Engineer: The target is ribosomal RNA large subunit methyltransferase H from Caldicellulosiruptor saccharolyticus.

Target sequence: MIKVICVGTIKERYFKEAAEEYKKRLSRWTKIEEIEIKEEDENKYRNVEMLLKKEAEKILKHIKEGQYVVVFDINGTQLSSEEFAELLDRKVSKGEEIVFVIGGSNGLADAIKKRANLLISFSKLTFPHQLFRILVYEQIYRGFTIIKGIKYHK

Starting minibinder sequence: SKMLEYMGEIYDMMQDYLENGGDVNKAAKKLVKKLKKVLKEADKTTDHEDGIHFLRQHLDLVKQVKGNAADLEDVILAFGLVYLVAAEKAANQ

The predicted pose of the binder on its target:
Amino acid sequence: MIKVICVGTIKERYFKEAAEEYKKRLSRWTKIEEIEIKEEDENKYRNVEMLLKKEAEKILKHIKEGQYVVVFDINGTQLSSEEFAELLDRKVSKGEEIVFVIGGSNGLADAIKKRANLLISFSKLTFPHQLFRILVYEQIYRGFTIIKGIKYHK
Amino acid sequence: SKMLEYMGEIYDMMQDYLENGGDVNKAAKKLVKKLKKVLKEADKTTDHEDGIHFLRQHLDLVKQVKGNAADLEDVILAFGLVYLVAAEKAANQ
């Protein structure tokens, strides 16, 4: 069982189509809950730290004590696809809920990173948040194909 | 659609790089040049706005590669995840 907490919405056609497709693929492997949190307006805040604090309050409302939280952060640990699949397998096979947190355009507050049980990095490139969400879904899907021994990863 | 044709041209160039290899900096420069050309042609119509944004985002990503082959491959992966879904959906209409 997987929960994905995303800051921001996907509204552009091609990104929306891709996100829906990968969400559909994921739903065949596991129960998935997606929670979209509306991005705070940069123009309402004097600095990014205050904006991120407000987003963090909304994110934390969806995280329960004892849930295993994985945050995507550029400074996180880089995992191979096999290492990521092992993480998924350990949590899902034990009936544990894993929570993924994906930041918006401005990233994530320190409070979210401190709550995380694991900070991981997919890439050092600065992907736009809509595209990054699709990459995250694809990486989770790839992890399940490895767990199931399905030919995809190569 | 015309936007899918533009995306397909970029995708084909990316696949050519994956298949044939070569210097990462030269490949990135070719992609930047092609993306800029396609974007100039696509800017003539507002009904392609989402596709234009997609292409511009990838132009910015390719500029970040700076000689790193793994980074270029990540950009190519990201492009393909979106393009292939759009192309498949269009083919099934």
């Amino acid at each position: 069982m997987i929960k994905v907490i995303c800051v921001g919405t996907i509204k552009e056609r091609y990104f929306k189509e891709a996100a829906e497709e990968y969400k559909k693929r994921l739903s065949r492997w596991t129960k998935i809950e997606e929670i979209e949190i509306k991005e705070e307006d940069e123009n309402k805040y004097r600095n990014v730290e205050m904006l991120l604090k407000k987003e963090a309050e909304k994110i934390l409302k969806h995280i329960k004590e004892g849930q295993y939280v994985v945050v995507f952060d550029i400074n996180g640990t880089q995992l191979s696809s096999e290492e990521f699949a092992e993480l998924l397998d350990r949590k899902v096979s034990k009936g544990e809920e894993i929570v993924f947190v994906i930041g918006g355009s401005n990233g994530l507050a320190d409070a979210i990173k401190k709550r995380a049980n694991l900070l991981i990095s997919f890439s050092k490139l600065t992907f736009p948040h809509q595209l990054f969400r699709i990459l995250v879904y694809e990486q989770i899907y790839r992890g399940f194909t490895i767990i199931k021994g399905i030919k995809y990863h190569k | 659609s015309k936007m899918l044709e533009y995306m397909g041209e970029i995708y084909d160039m990316m696949q050519d790089y994956l298949e044939n290899g070569g210097d990462v900096n030269k490949a990135a420069k070719k992609l930047v040049k092609k993306l800029k050309k396609v974007l100039k042609e696509a800017d003539k119509t507002t009904d392609h706005e989402d596709g234009i944004h997609f292409l511009r985002q990838h132009l910015d990503l390719v500029k970040q590669v700076k000689g790193n082959a793994a980074d270029l491959e990540d950009v190519i992966l990201a492009f393909g995840l979106v393009y292939l879904v759009a192309a498949e959906k269009a083919a099934n209409q």

Analyst: All structures and binding effects discussed here are predicted by computation, and none is measured in a laboratory.

Engineer: What does L81A, in the binder's helix 4, do?

Analyst: It is slightly superior to the starting design by the score and becomes the current lead. The leucine lies against target Y22, I134, L135 and E138, and the alanine keeps only Y22 and E138. Nearby, binder L77 shifts from target L135 to R142, and binder D71 takes over from D74 in hydrogen bonding to target S123. A smaller side chain may let the helix settle a little more comfortably.

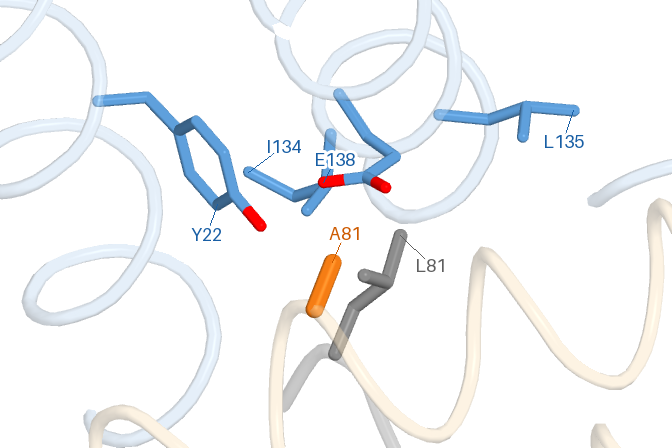
Binder mutation L81A, with the old side chain in gray, the new one in orange, and target Y22, I134, L135 and E138 in blue. Dashes in these pictures mark polar contacts in a single prediction; the description keeps to bonds found in a majority of the models.

Engineer: With A81 in place, how does L4E in helix 1 fare?

Analyst: It is predicted to bind far worse, so L4 stays. The leucine only grazes target Y14, whereas the glutamate forms a salt bridge with target R13. Meanwhile, binder D50 loses its hydrogen bond to the R13 backbone, and binder Q57 leaves target P128. The new charge pair may disturb the surrounding fit, though that is an uncertain explanation for so large a drop.

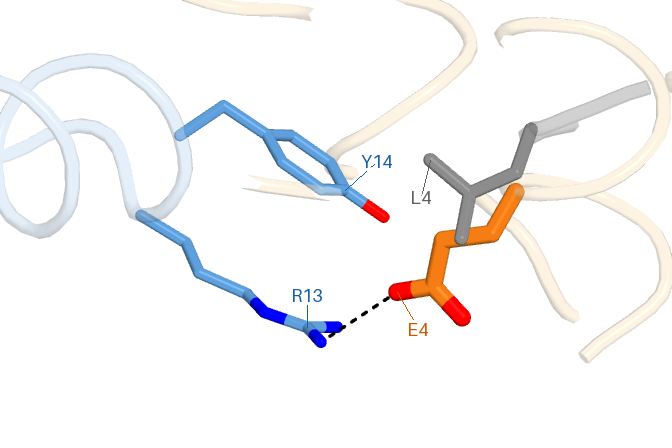
Binder mutation L4E beside target R13 and Y14.

Engineer: What about H58M in helix 3?

Analyst: The mutation is predicted to be neutral, and the current lead stands. Histidine rests against target L131, which methionine hardly reaches. Binder D50 loses its bond to the target R13 backbone, while binder Q57 gains a hydrogen bond to target E12, so the rearrangements may roughly cancel.

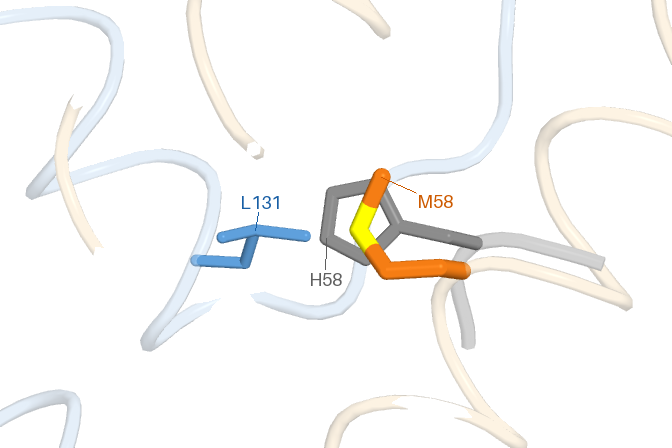
Binder mutation H58M with target L131.

Engineer: And M7Y, back in helix 1?

Analyst: The predicted effect is strongly negative, and methionine is kept. Both side chains contact target Y14. With tyrosine, however, binder D50 loses its bond to the target R13 backbone, binder V82 leaves target I134, and binder K89 loses its salt bridge to target E17. A rigid ring may fit poorly where a flexible methionine can adapt, displacing other parts of the interface.

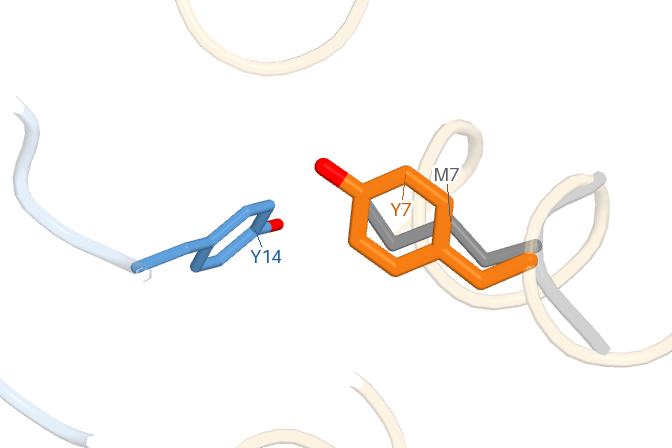
Binder mutation M7Y next to target Y14.

Engineer: How does K89N in helix 4 compare with the current lead?

Analyst: It is inferior by the score and is set aside. Lysine lies along target E17 and pairs with its negative charge. Asparagine, shorter and uncharged, scarcely meets it. Lost reach and charge plausibly contribute, but binder L77 and A78 also lose contact with target R142 and L135, respectively, so the cost may be spread along the helix.

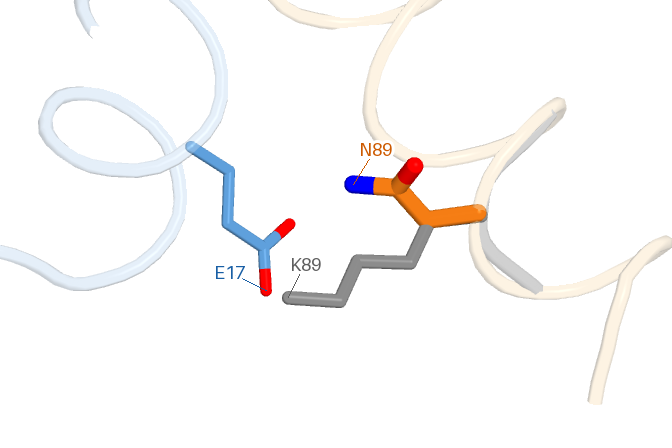
Binder mutation K89N with target E17.

Engineer: What happens with D50R in helix 3?

Analyst: It is expected to hurt badly, so D50 stays. The aspartate touches target E12 and Y14 and accepts a hydrogen bond from the target R13 backbone. Its closeness to the negative E12 might make a positive residue look attractive, yet the arginine variant has no reliably predicted binding arrangement. I can only infer that this spot suits a short hydrogen bond acceptor better than a long, positively charged donor.

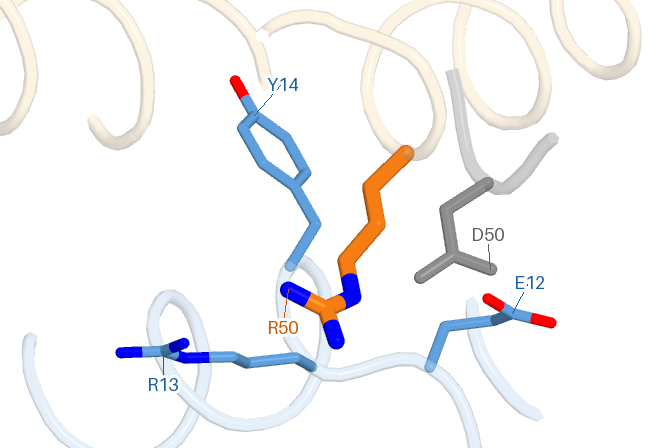
Binder mutation D50R with target E12, R13 and Y14.

Engineer: One turn along that helix, what is the result for H53S?

Analyst: It is about level by the score and is not carried forward. Histidine both leans on target E12 and hydrogen bonds to it, while serine keeps just the bond. Elsewhere, binder Y11 and Q15 gain contacts with target K154, and binder K89 loses its salt bridge. A small polar group seems sufficient at 53, although those other changes may mask a cost.

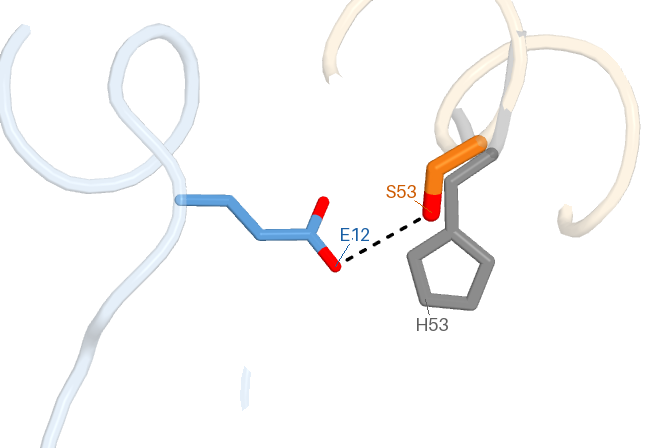
Binder mutation H53S beside target E12.

Engineer: How about Q64I, further along helix 3?

Analyst: That variant is predicted to bind worse, and glutamine remains. Its amide hydrogen bonds to the backbone of target T126, in a loop. The isoleucine side chain cannot make that bond and sits against target L125 instead. Along the same helix, binder H53 and Q57 lose their packing against target E12 and F15, respectively. The polar link may help position helix 3 in a way that a hydrophobic contact does not.

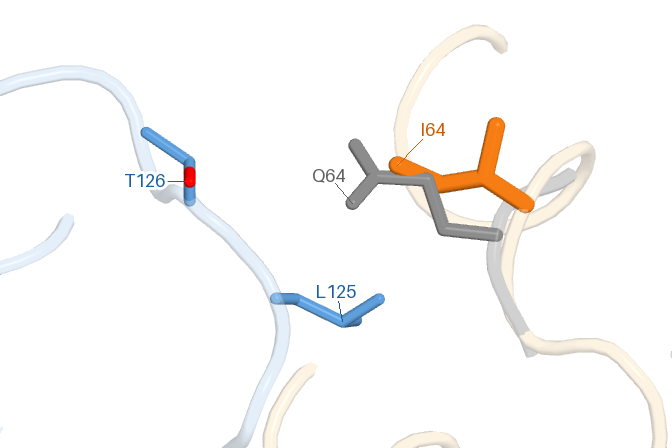
Binder mutation Q64I with target L125 and T126.

Engineer: Returning to position 58, what does H58F do?

Analyst: It is predicted to be deleterious, so histidine stays. Phenylalanine still meets target L131, but binder M7 comes away from target Y14, and binder D50 loses its bond to the target R13 backbone. Since methionine is tolerated, histidine's polarity seems dispensable. The likelier difficulty is fitting a larger rigid ring here.

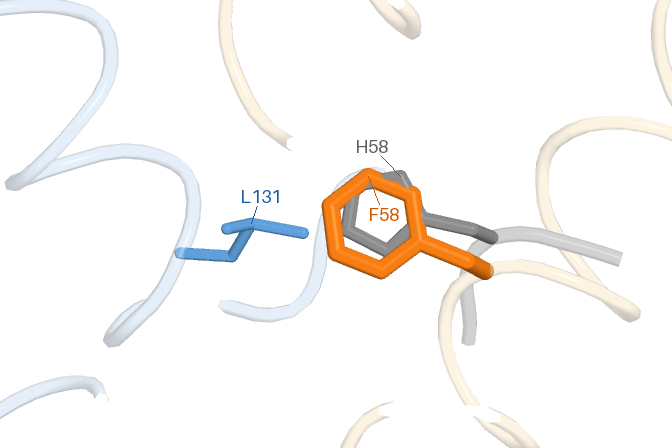
Binder mutation H58F next to target L131.

Engineer: What is the prediction for D74I in helix 4?

Analyst: It is predicted to bind better, and it joins L81A in the current lead. The aspartate contacts target S123 and L135 and hydrogen bonds to target Q139. Isoleucine gives up that bond and nestles against target F127 and L135, with no contact changes elsewhere. Those side chains are hydrophobic, so the gain probably comes from covering them with a nonpolar group and avoiding the cost of partly burying a charge.

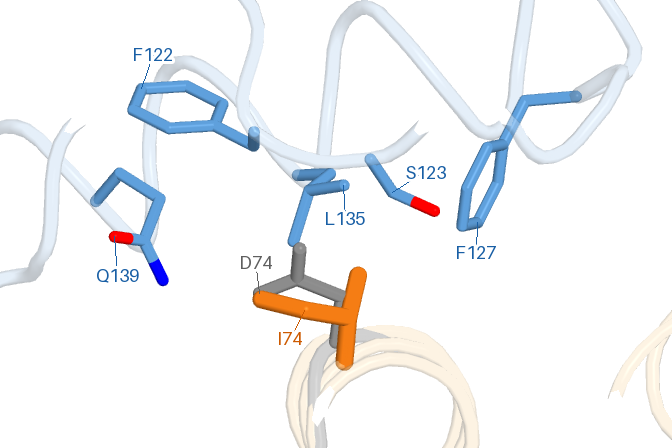
Binder mutation D74I among target F122, S123, F127, L135 and Q139.

Engineer: On that L81A/D74I background, how does the loop mutation H48D fare?

Analyst: The predicted effect is slightly positive, making this variant the current lead. Histidine has no consistent contact with the target. Aspartate forms a salt bridge with target R13 and both touches and hydrogen bonds to target Y14, while binder M3 loses contact with that tyrosine. A carboxylate appears well placed here. Unlike the glutamate at binder position 4, it reaches R13 while leaving the backbone bond from binder D50 intact.

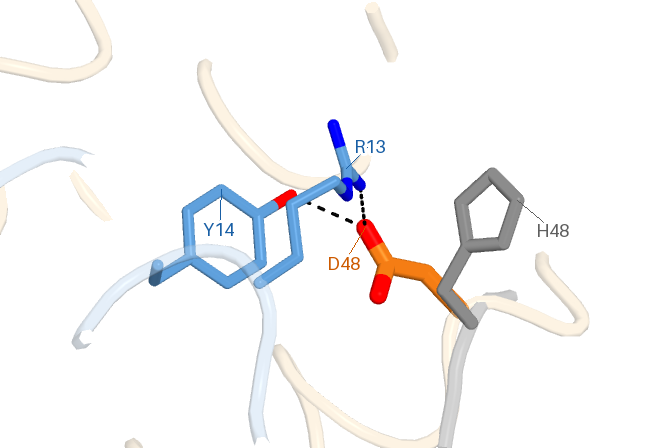
Binder mutation H48D with target R13 and Y14.

Engineer: What does L18Y in helix 1 do?

Analyst: It is expected to make little difference, and leucine is retained. Either residue lies against target K154. Binder L84 also picks up that lysine, while binder K89 loses its salt bridge to target E17. The aromatic ring seems to offer no net advantage.

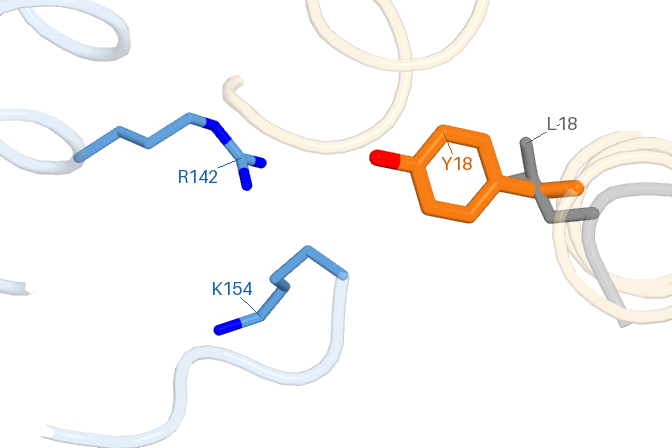
Binder mutation L18Y with target R142 and K154.

Engineer: And D71F in helix 4?

Analyst: This one is expected to hurt, so D71 is kept. Aspartate hydrogen bonds to target S123 and touches target L125. Phenylalanine keeps L125 and adds target F127, but gives up the bond, and binder Q64 also loses its bond to the target T126 backbone. As with Q64I, extra hydrophobic contact apparently fails to replace polar links to this loop. Position 74 is only a turn away, yet its preference does not carry over.

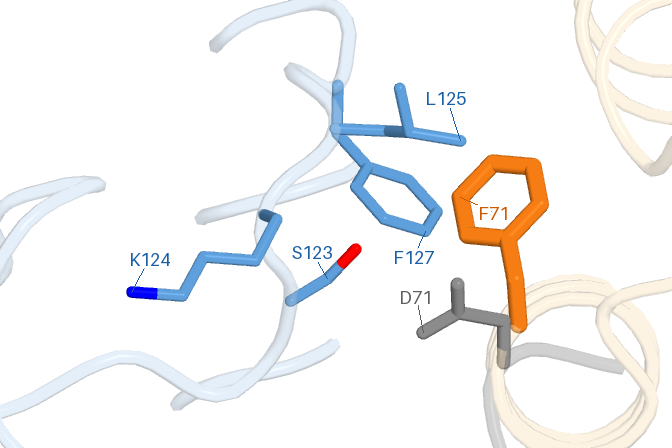
Binder mutation D71F beside target S123, K124, L125 and F127.

Engineer: How does V65F in helix 3 compare?

Analyst: It is predicted to be neutral, leaving the current lead unchanged. Valine and phenylalanine both just brush target L125, so the larger side chain finds little more to hold. Binder M3 regains target Y14 and binder Y11 engages target K154, without any evident benefit.

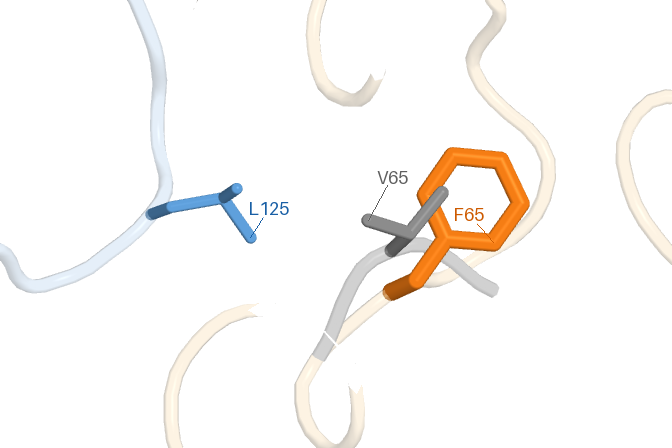
Binder mutation V65F near target L125.

Engineer: What about L77S in helix 4?

Analyst: The predicted effect is negligible, and L77 stays. Leucine rests against target R142 and K154, whereas serine hydrogen bonds to R142. Binder K89 loses its salt bridge, and binder V85 gains contact with target Y22. Arginine has both a hydrocarbon stem and a polar tip, which may explain why either kind of partner is tolerated.

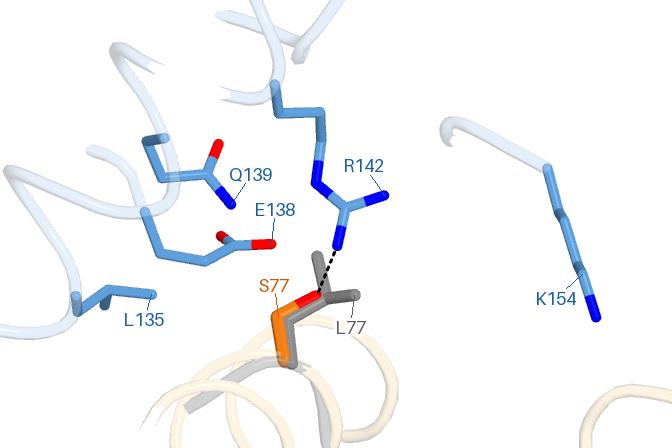
Binder mutation L77S with target L135, E138, Q139, R142 and K154.

Engineer: Which design ranks highest overall?

Analyst: The H48D/D74I/L81A variant. It is far superior to the starting design by the score, and its interface is predicted with confidence.

Its sequence is: SKMLEYMGEIYDMMQDYLENGGDVNKAAKKLVKKLKKVLKEADKTTDDEDGIHFLRQHLDLVKQVKGNAADLEIVILAFGAVYLVAAEKAANQ

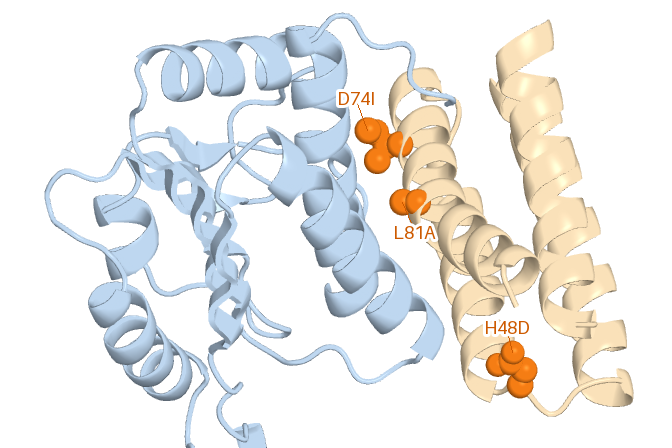
The whole final complex, with the target in pale blue, the binder in pale orange, and the H48D/D74I/L81A side chains as orange spheres.

Engineer: So what does this target want from a binder?

Analyst: The predictions favor a largely hydrophobic center carried by helices 3 and 4. Binder L61, I74 and A78 cover target F127, L131 and L135, while binder F54, V82 and A86, joined by M7 from helix 1, cover target Y14 and F15. Of these, only positions 7 and 74 are varied, so the case for the others rests on modelled contacts. The preferred side chains are a branched hydrophobic one at 74, flexible methionine at 7, histidine or methionine at 58 and, by a slight margin, small alanine at 81.

Around that center, the predictions favor well-placed polar groups. Aspartates at binder 48 and 50 engage target R13 and Y14, and binder Q64 and D71 hydrogen bond to the target loop at T126 and S123. Lysine is preferred to asparagine at binder 89, opposite target E17, although several neutral variants lose that salt bridge. Binder positions 18, 53, 65 and 77 tolerate the substitutions tried.

They disfavor larger aromatic rings at binder 7 and 58, glutamate at 4, arginine at 50, and hydrophobic replacements at 64 and 71. A new salt bridge or nonpolar contact is most likely to improve predicted binding when the surrounding interface stays in place.